Reading an antibody interface with eukaryotic translation initiation factor 1

The target, eukaryotic translation initiation factor 1 (eIF1): MSAIQNLHSFDPFADASKGDDLLPAGTEDYIHIRIQQRNGRKTLTTVQGIADDYDKKKLVKAFKKKFACNGTVIEHPEYGEVIQLQGDQRKNICQFLVEIGLAKDDQLKVHGF

The starting antibody Fv: VH: DVQLQESGPSLVKPSQTLSLTCSVTGDSSTFEAWSWIRKFPGNRLEYMGYVNFRGKTGYNPSLKSRISITRDTSKNQYYLDLNSVTTEDTATYYCANQTGEYWGQGTLVTVSA VL: DIVLTQSPATLSVTPGNSVSLSCRASQSVSDILHWYQQKSHESPRLLIKYTDMLQSGIPSRFSGSGSGTDFTLSINSVETEDFGMYFCQQDRGSVATFGGGTKLEIK

Predicted starting complex, target first:
Amino acid sequence: MSAIQNLHSFDPFADASKGDDLLPAGTEDYIHIRIQQRNGRKTLTTVQGIADDYDKKKLVKAFKKKFACNGTVIEHPEYGEVIQLQGDQRKNICQFLVEIGLAKDDQLKVHGF
Amino acid sequence: DVQLQESGPSLVKPSQTLSLTCSVTGDSSTFEAWSWIRKFPGNRLEYMGYVNFRGKTGYNPSLKSRISITRDTSKNQYYLDLNSVTTEDTATYYCANQTGEYWGQGTLVTVSA
Amino acid sequence: DIVLTQSPATLSVTPGNSVSLSCRASQSVSDILHWYQQKSHESPRLLIKYTDMLQSGIPSRFSGSGSGTDFTLSINSVETEDFGMYFCQQDRGSVATFGGGTKLEIK
């Protein structure tokens, strides 16, 4: 079970501009990056909304290697596959996703501080 | 190590399509995005766009009606097409990976009647 | 688009002296600012990413600092191979942009 409690109030389908600005295919919706602490324990970072035509298991392998952290793909009852990483990886994820051309910075929503 | 080489015509007439090829050799990451950048006379650099490891593209909005970036992964080649050129498109064209770690040598393209 | 203004346009220096090159953004780019060197007839060479992350193979006399809208590239004890053009680039906005460059030349 996911430890992300705020997903129930989340709307993953923000209205995106069509036809005027070209965005990478599969990233037309926002990608949501969240942090969560569990009972004062280790911080977790979740990544939701990466398009289904990306292989999230391969992406997690790359994240784990690049960020030197643990990670997995979890199944969320409402939102499907969500990437979960140990630690506060919010900045690292944003940088990596832009660098590999999966997203632009304005397609990323970072939650929590 | 990774080497990039731009190739294509050095002279293009106004209203025609400028077409360039970037050939990539050596060991590259499977999660690369490849970019085109140009340098105008007077040392102004302009980011043109990219194609990522899944074939998805992002373009500079100032060029979006005229630009196409495509790839042939079997040849490890990346292509720039810029339609309807004018003398203001005269520049040195570079391909590079999105992280900026590797650049081609650049190719000067002159647009002239 | 986010405009990057580099100053000075030309900086003359005697080898062995230290210099600072300025890059100012029209709006905040957080720390997503990168520095490139380009010598005559060569391709750009990445020096620093994300304000202060020195890239592999770049001499330690290069350093970067700043945040938000004001950024600096510093070169301690300039060497003769350091002369050339220096560009800043931001990648925070919807499109990456470059500064107009600073020419570092021998005094």

HC and LC mark the binder's heavy and light chains, each numbered sequentially. All structures and binding effects here come from computation rather than measurement.

The site spans helices and loops. At the start, HC Phe31 lies against target Lys58, Leu59, Ala62 and Ile100, while CDR-H2 meets target Asp53, Tyr54 and Gly101. CDR-H3 touches target Glu99, and the LC reaches target Lys91, Gln95, Glu99 and Asp105. Each design is compared with the baseline, the best design so far.

Q: What is the expected affinity change for HC Q98L?

A: A predicted increase, making this the baseline. In CDR-H3, Gln98 rests on target Glu99, whereas leucine only grazes Val98, Glu99 and Gly101. The pose shifts, and HC Phe53 gains target Leu59, Leu102 and a backbone hydrogen bond with Ile100. The benefit may come from that resettling.

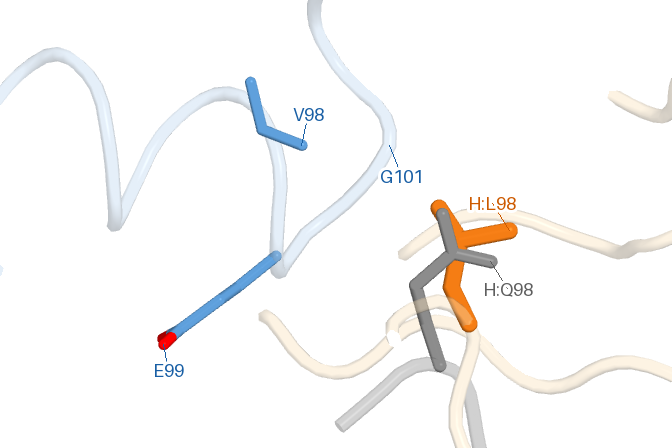
HC Q98L near target Val98, Glu99 and Gly101, with the old side chain gray, the new one orange and target residues blue. Throughout, dashed lines are the polar contacts of just the one model drawn; the discussion ignores those that don't recur across predictions.

Q: Would dropping LC R92Y from the panel mean missing a better binder?

A: No, predicted binding declines. In CDR-L3, Arg92 now just brushes target Lys104 and Asp106, and tyrosine brushes only Asp106. Losing a positive charge near aspartates may matter, though HC Phe53 also loses contacts.

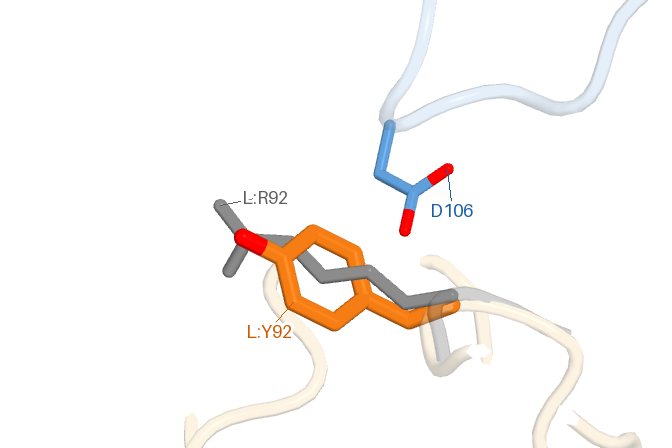
LC R92Y near target Asp106, with the old binder overlaid on the new pose.

Q: Would HC F31I make the binder better?

A: Probably not; it is predicted to be far worse. Phe31, in CDR-H1, covers target Lys58, Leu59, Ala62, Phe96 and Ile100. Isoleucine holds no lasting contact, and the pose moves. This largely nonpolar patch seems to need the ring's reach as well as its hydrophobicity.

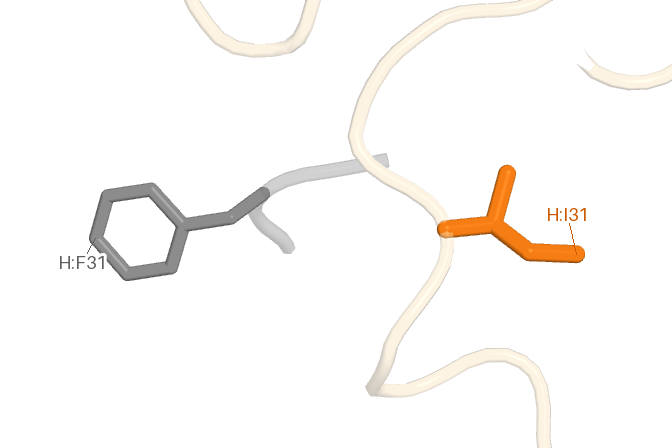
HC F31I, with the old binder overlaid on the new pose and no target residue close enough to draw.

Q: How does HC R54I compare with the baseline?

A: It is predicted to outperform it and is carried forward. Arg54, in CDR-H2, touches target Asp53 and Tyr54 and hydrogen-bonds to the Asp53 backbone. Isoleucine gives up that bond but stays against Tyr54. A compact nonpolar group may suit that ring better than a flexible, charged one.

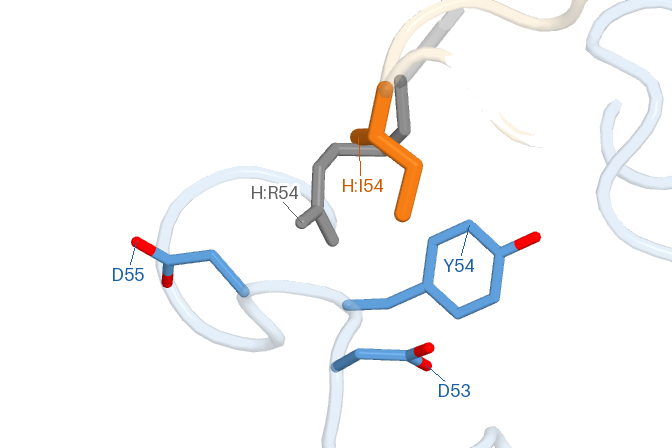
HC R54I beside target Asp53, Tyr54 and Asp55.

Q: What affinity change is expected from HC A33I?

A: A large predicted decrease. Ala33, in CDR-H1, sits against target Ile100, and with isoleucine the complex cannot be modelled reliably. Crowding is a plausible but unconfirmed cause.

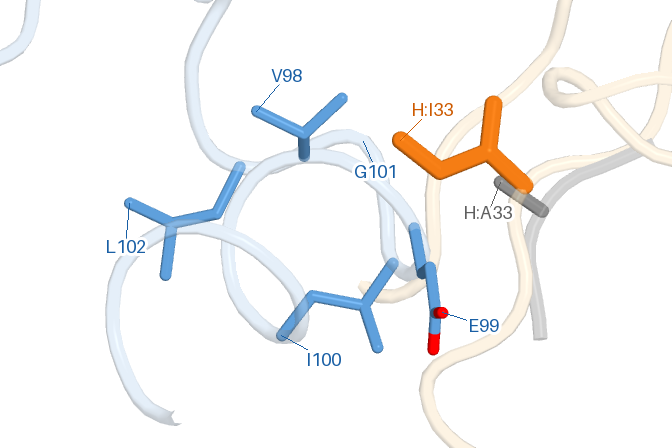
HC A33I overlaid on the earlier pose, near target Val98, Glu99, Ile100, Gly101 and Leu102.

Q: Would skipping HC T99S + LC R92Y mean missing a better binder?

A: No, predicted binding is about the same. Serine keeps threonine's contact with target Glu99, and Tyr92 settles against Asp105. LC Lys49 gains a salt bridge to Glu99 while HC Phe31 loses some contacts, so gains and losses may cancel.

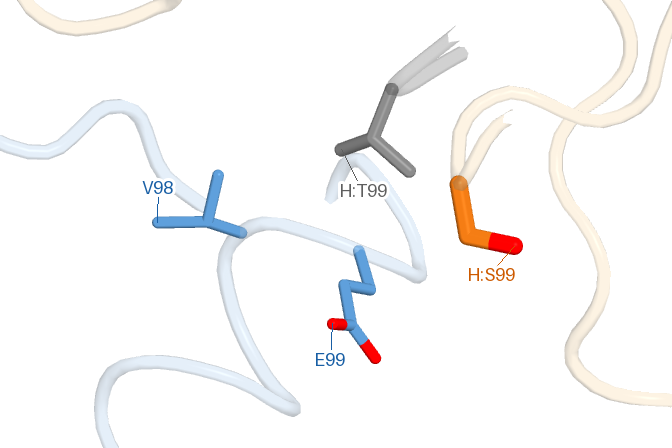
HC T99S beside target Val98 and Glu99.

Q: Would HC F31E + HC T99F improve the binder?

A: Probably not; it looks worse in the prediction. Glu31 keeps target Ile100 but loses Leu59, Ala62 and Phe96, while Phe99 still touches Glu99. A charge on the nonpolar patch is the likelier culprit, although neither substitution is tested alone.

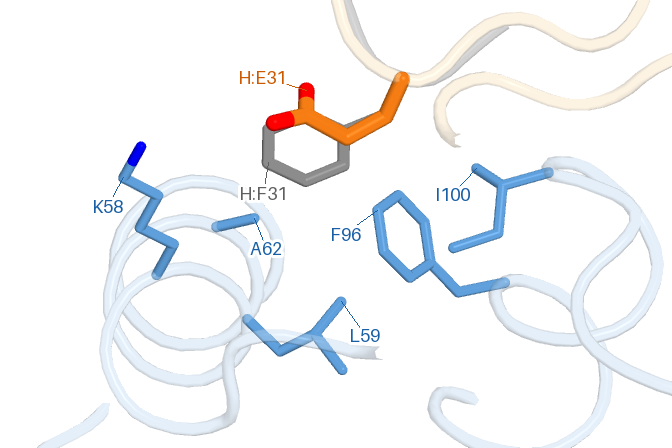
HC F31E near target Lys58, Leu59, Ala62, Phe96 and Ile100.

Q: How does HC L98I fare against the baseline?

A: It is predicted to underperform. Isoleucine presses on target Glu99, which leucine only skims. Branching nearer the backbone may fit less well, but the contacts offer no clear explanation.

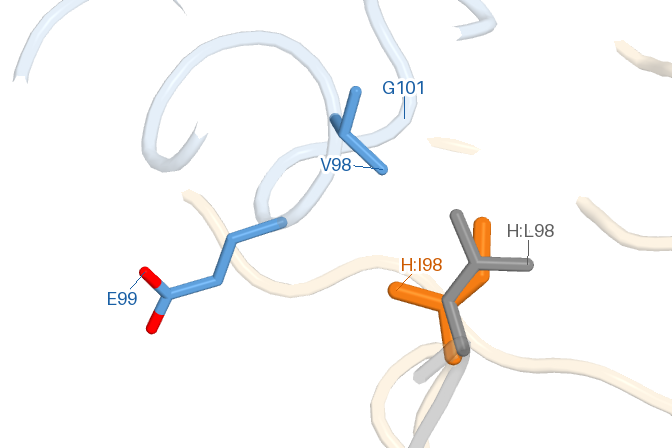
HC L98I near target Val98, Glu99 and Gly101.

Q: What is the expected affinity change for HC L98Q?

A: None to speak of in the prediction. Glutamine returns to target Glu99 and the pose shifts, restoring LC Asp31's salt bridge with Lys91 while LC Tyr50 trades Asp105 for Gln95. Leucine's earlier advantage thus seems to depend on context, but it stays in the baseline.

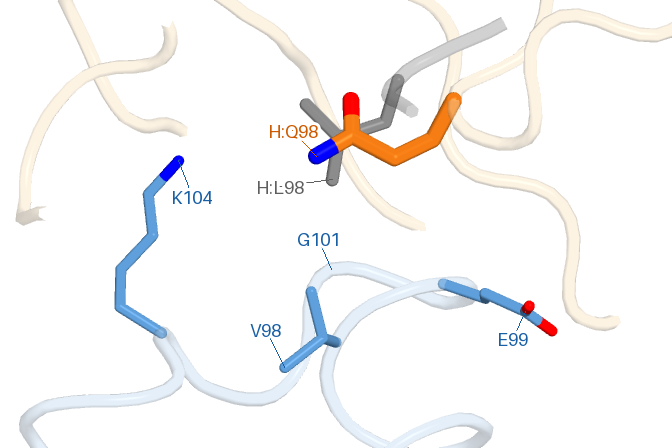
HC L98Q near target Val98, Glu99, Gly101 and Lys104.

Q: Would leaving out LC Y50V + LC D91Y cost us a better binder?

A: No, predicted binding hardly moves. In CDR-L2, valine loses Tyr50's hydrogen bond to target Asp105. In CDR-L3, Tyr91 replaces aspartate's salt bridge to Lys104 with packing against Val98 and Lys104. That packing, and a salt bridge from LC Lys49 to Glu99, may compensate.

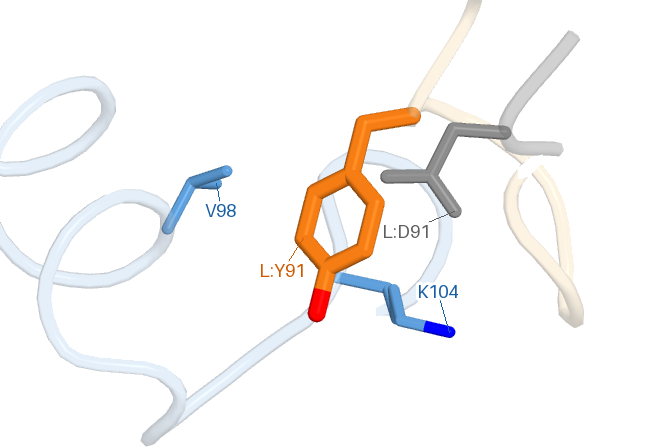
LC D91Y beside target Val98 and Lys104.

Q: Would HC F53H make the binder better?

A: Probably not; predicted binding looks unchanged. Phe53, in CDR-H2, touches target Tyr54, Leu59, Ile100 and Leu102, while the smaller, more polar histidine keeps only Tyr54. A ring against Tyr54 may be enough, helped by contacts gained elsewhere.

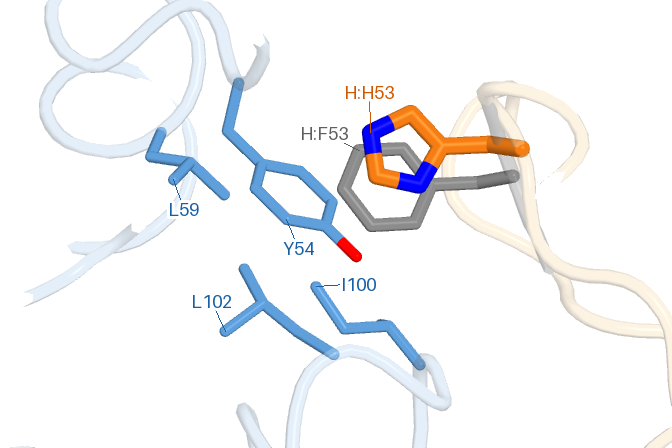
HC F53H near target Tyr54, Leu59, Ile100 and Leu102.

Q: How does HC K56F compare with the baseline?

A: It is predicted to fall far short. Lys56, in CDR-H2, touches target Tyr54 and forms a salt bridge with Asp53. Phenylalanine touches both but cannot pair with the charge. The pose shifts and HC Asn52 loses its hydrogen bond to Tyr54, suggesting that the salt bridge helps position this loop.

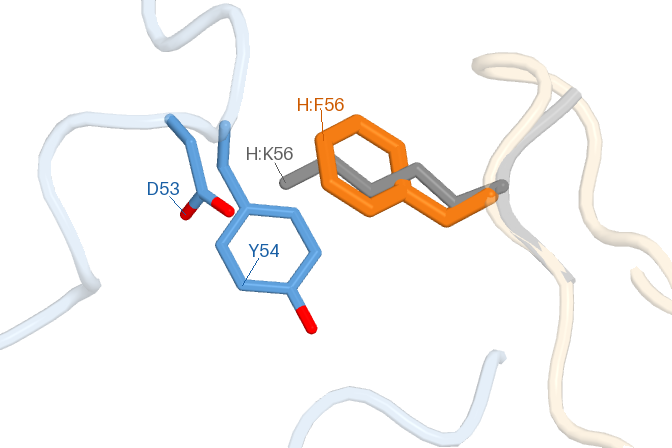
HC K56F beside target Asp53 and Tyr54, with the old binder overlaid on the new pose.

Q: What affinity change is expected from LC Y50H?

A: Essentially none is predicted. Histidine loses tyrosine's hydrogen bond to target Asp105 and finds no stable partner, but LC Arg92 forms a salt bridge with Asp105. The light chain appears to have alternative ways of holding this edge.

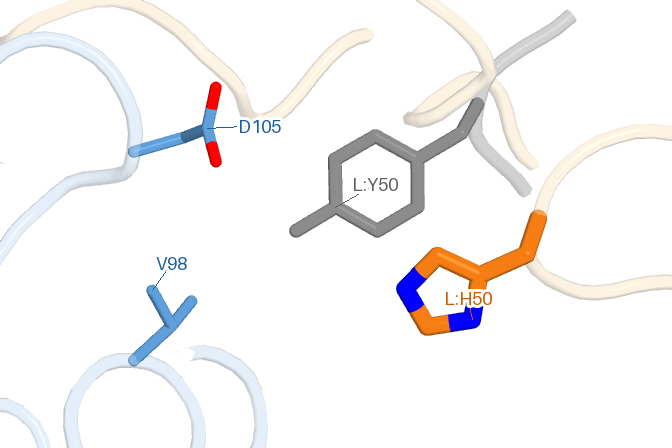
LC Y50H near target Val98 and Asp105.

Q: Would dropping HC T30E + HC F53Y mean missing a better binder?

A: Yes, predicted binding improves, and the pair joins the baseline. Thr30, in CDR-H1, has no consistent contact, but glutamate reaches target Lys58 and forms a salt bridge. Tyr53 keeps only Tyr54 among phenylalanine's partners. The charge pairing is an appealing explanation, though neither substitution is isolated.

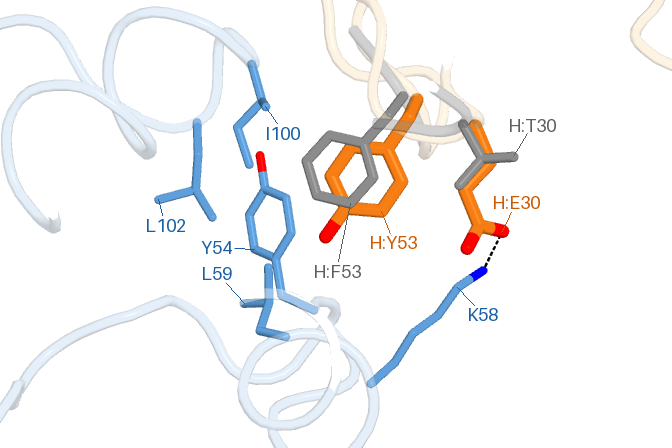
HC T30E + HC F53Y near target Tyr54, Lys58, Leu59, Ile100 and Leu102.

Q: Would LC G93S improve the binder?

A: Probably not; the prediction is about level. Glycine and serine alike only skirt target Lys104 and Asp106, so the added hydroxyl seems to have little to do at this end of CDR-L3.

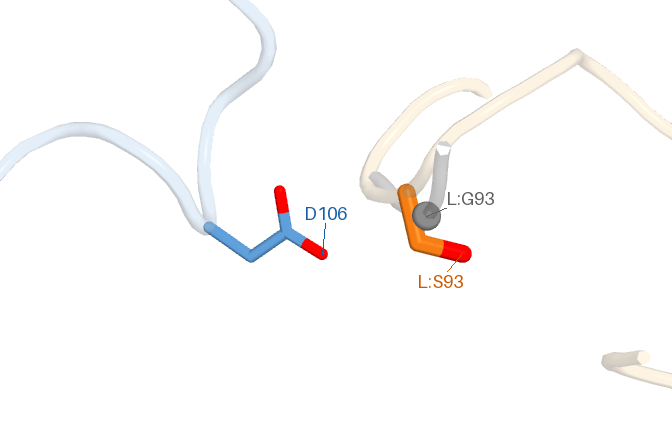
LC G93S near target Asp106.

Q: How does HC E30N + HC I54K fare against the baseline?

A: It is predicted to do far worse. Neutral Asn30 loses the salt bridge to target Lys58, which HC Phe31 also stops touching. Lys54 keeps Tyr54 but loses isoleucine's contact with Asp53, despite its complementary charge. Either substitution, or both, could be responsible.

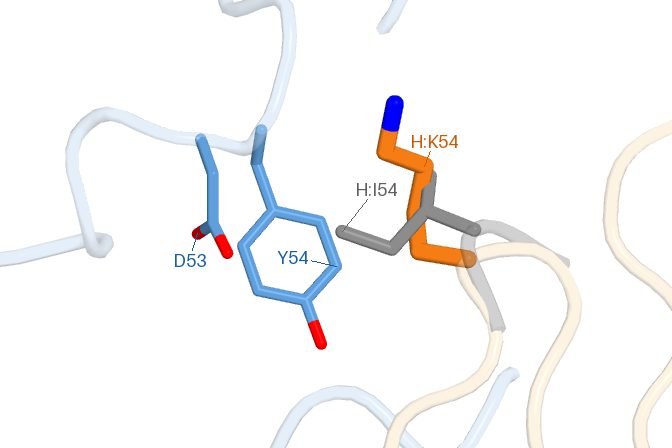
HC I54K beside target Asp53 and Tyr54.

The best design overall carries HC T30E + F53Y + R54I + Q98L, with an unchanged LC. It is predicted to bind far better than the start, and its interface is modelled with confidence.

The final sequences: VH: DVQLQESGPSLVKPSQTLSLTCSVTGDSSEFEAWSWIRKFPGNRLEYMGYVNYIGKTGYNPSLKSRISITRDTSKNQYYLDLNSVTTEDTATYYCANLTGEYWGQGTLVTVSA VL: DIVLTQSPATLSVTPGNSVSLSCRASQSVSDILHWYQQKSHESPRLLIKYTDMLQSGIPSRFSGSGSGTDFTLSINSVETEDFGMYFCQQDRGSVATFGGGTKLEIK

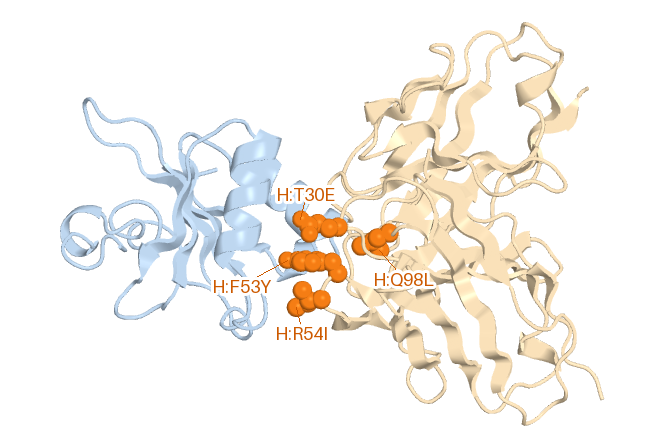
The final complex, with the target pale blue, the binder pale orange and side chains that differ from the start as orange spheres.

What does this target want? The predictions favor an aromatic ring at HC 31 over target Leu59, Ala62 and Ile100, a small residue at HC 33, and a positive charge at HC 56 for target Asp53. Around target Tyr54, they favor a compact hydrophobe at HC 54 and tolerate several rings at HC 53, while HC Asn52 supplies hydrogen bonds to Tyr54 and Gly101. Glutamate at HC 30, facing target Lys58, also appears helpful, though it is only ever changed alongside another residue. At HC 98, leucine is preferred to isoleucine and, less consistently, to glutamine.

The LC's contacts with target Glu99, Lys104 and Asp105 look more interchangeable, although arginine remains the safer choice at LC 92. The predictions argue against removing the ring at HC 31, adding bulk at HC 33 or losing the charge at HC 56, and more tentatively against a long, positive side chain at HC 54.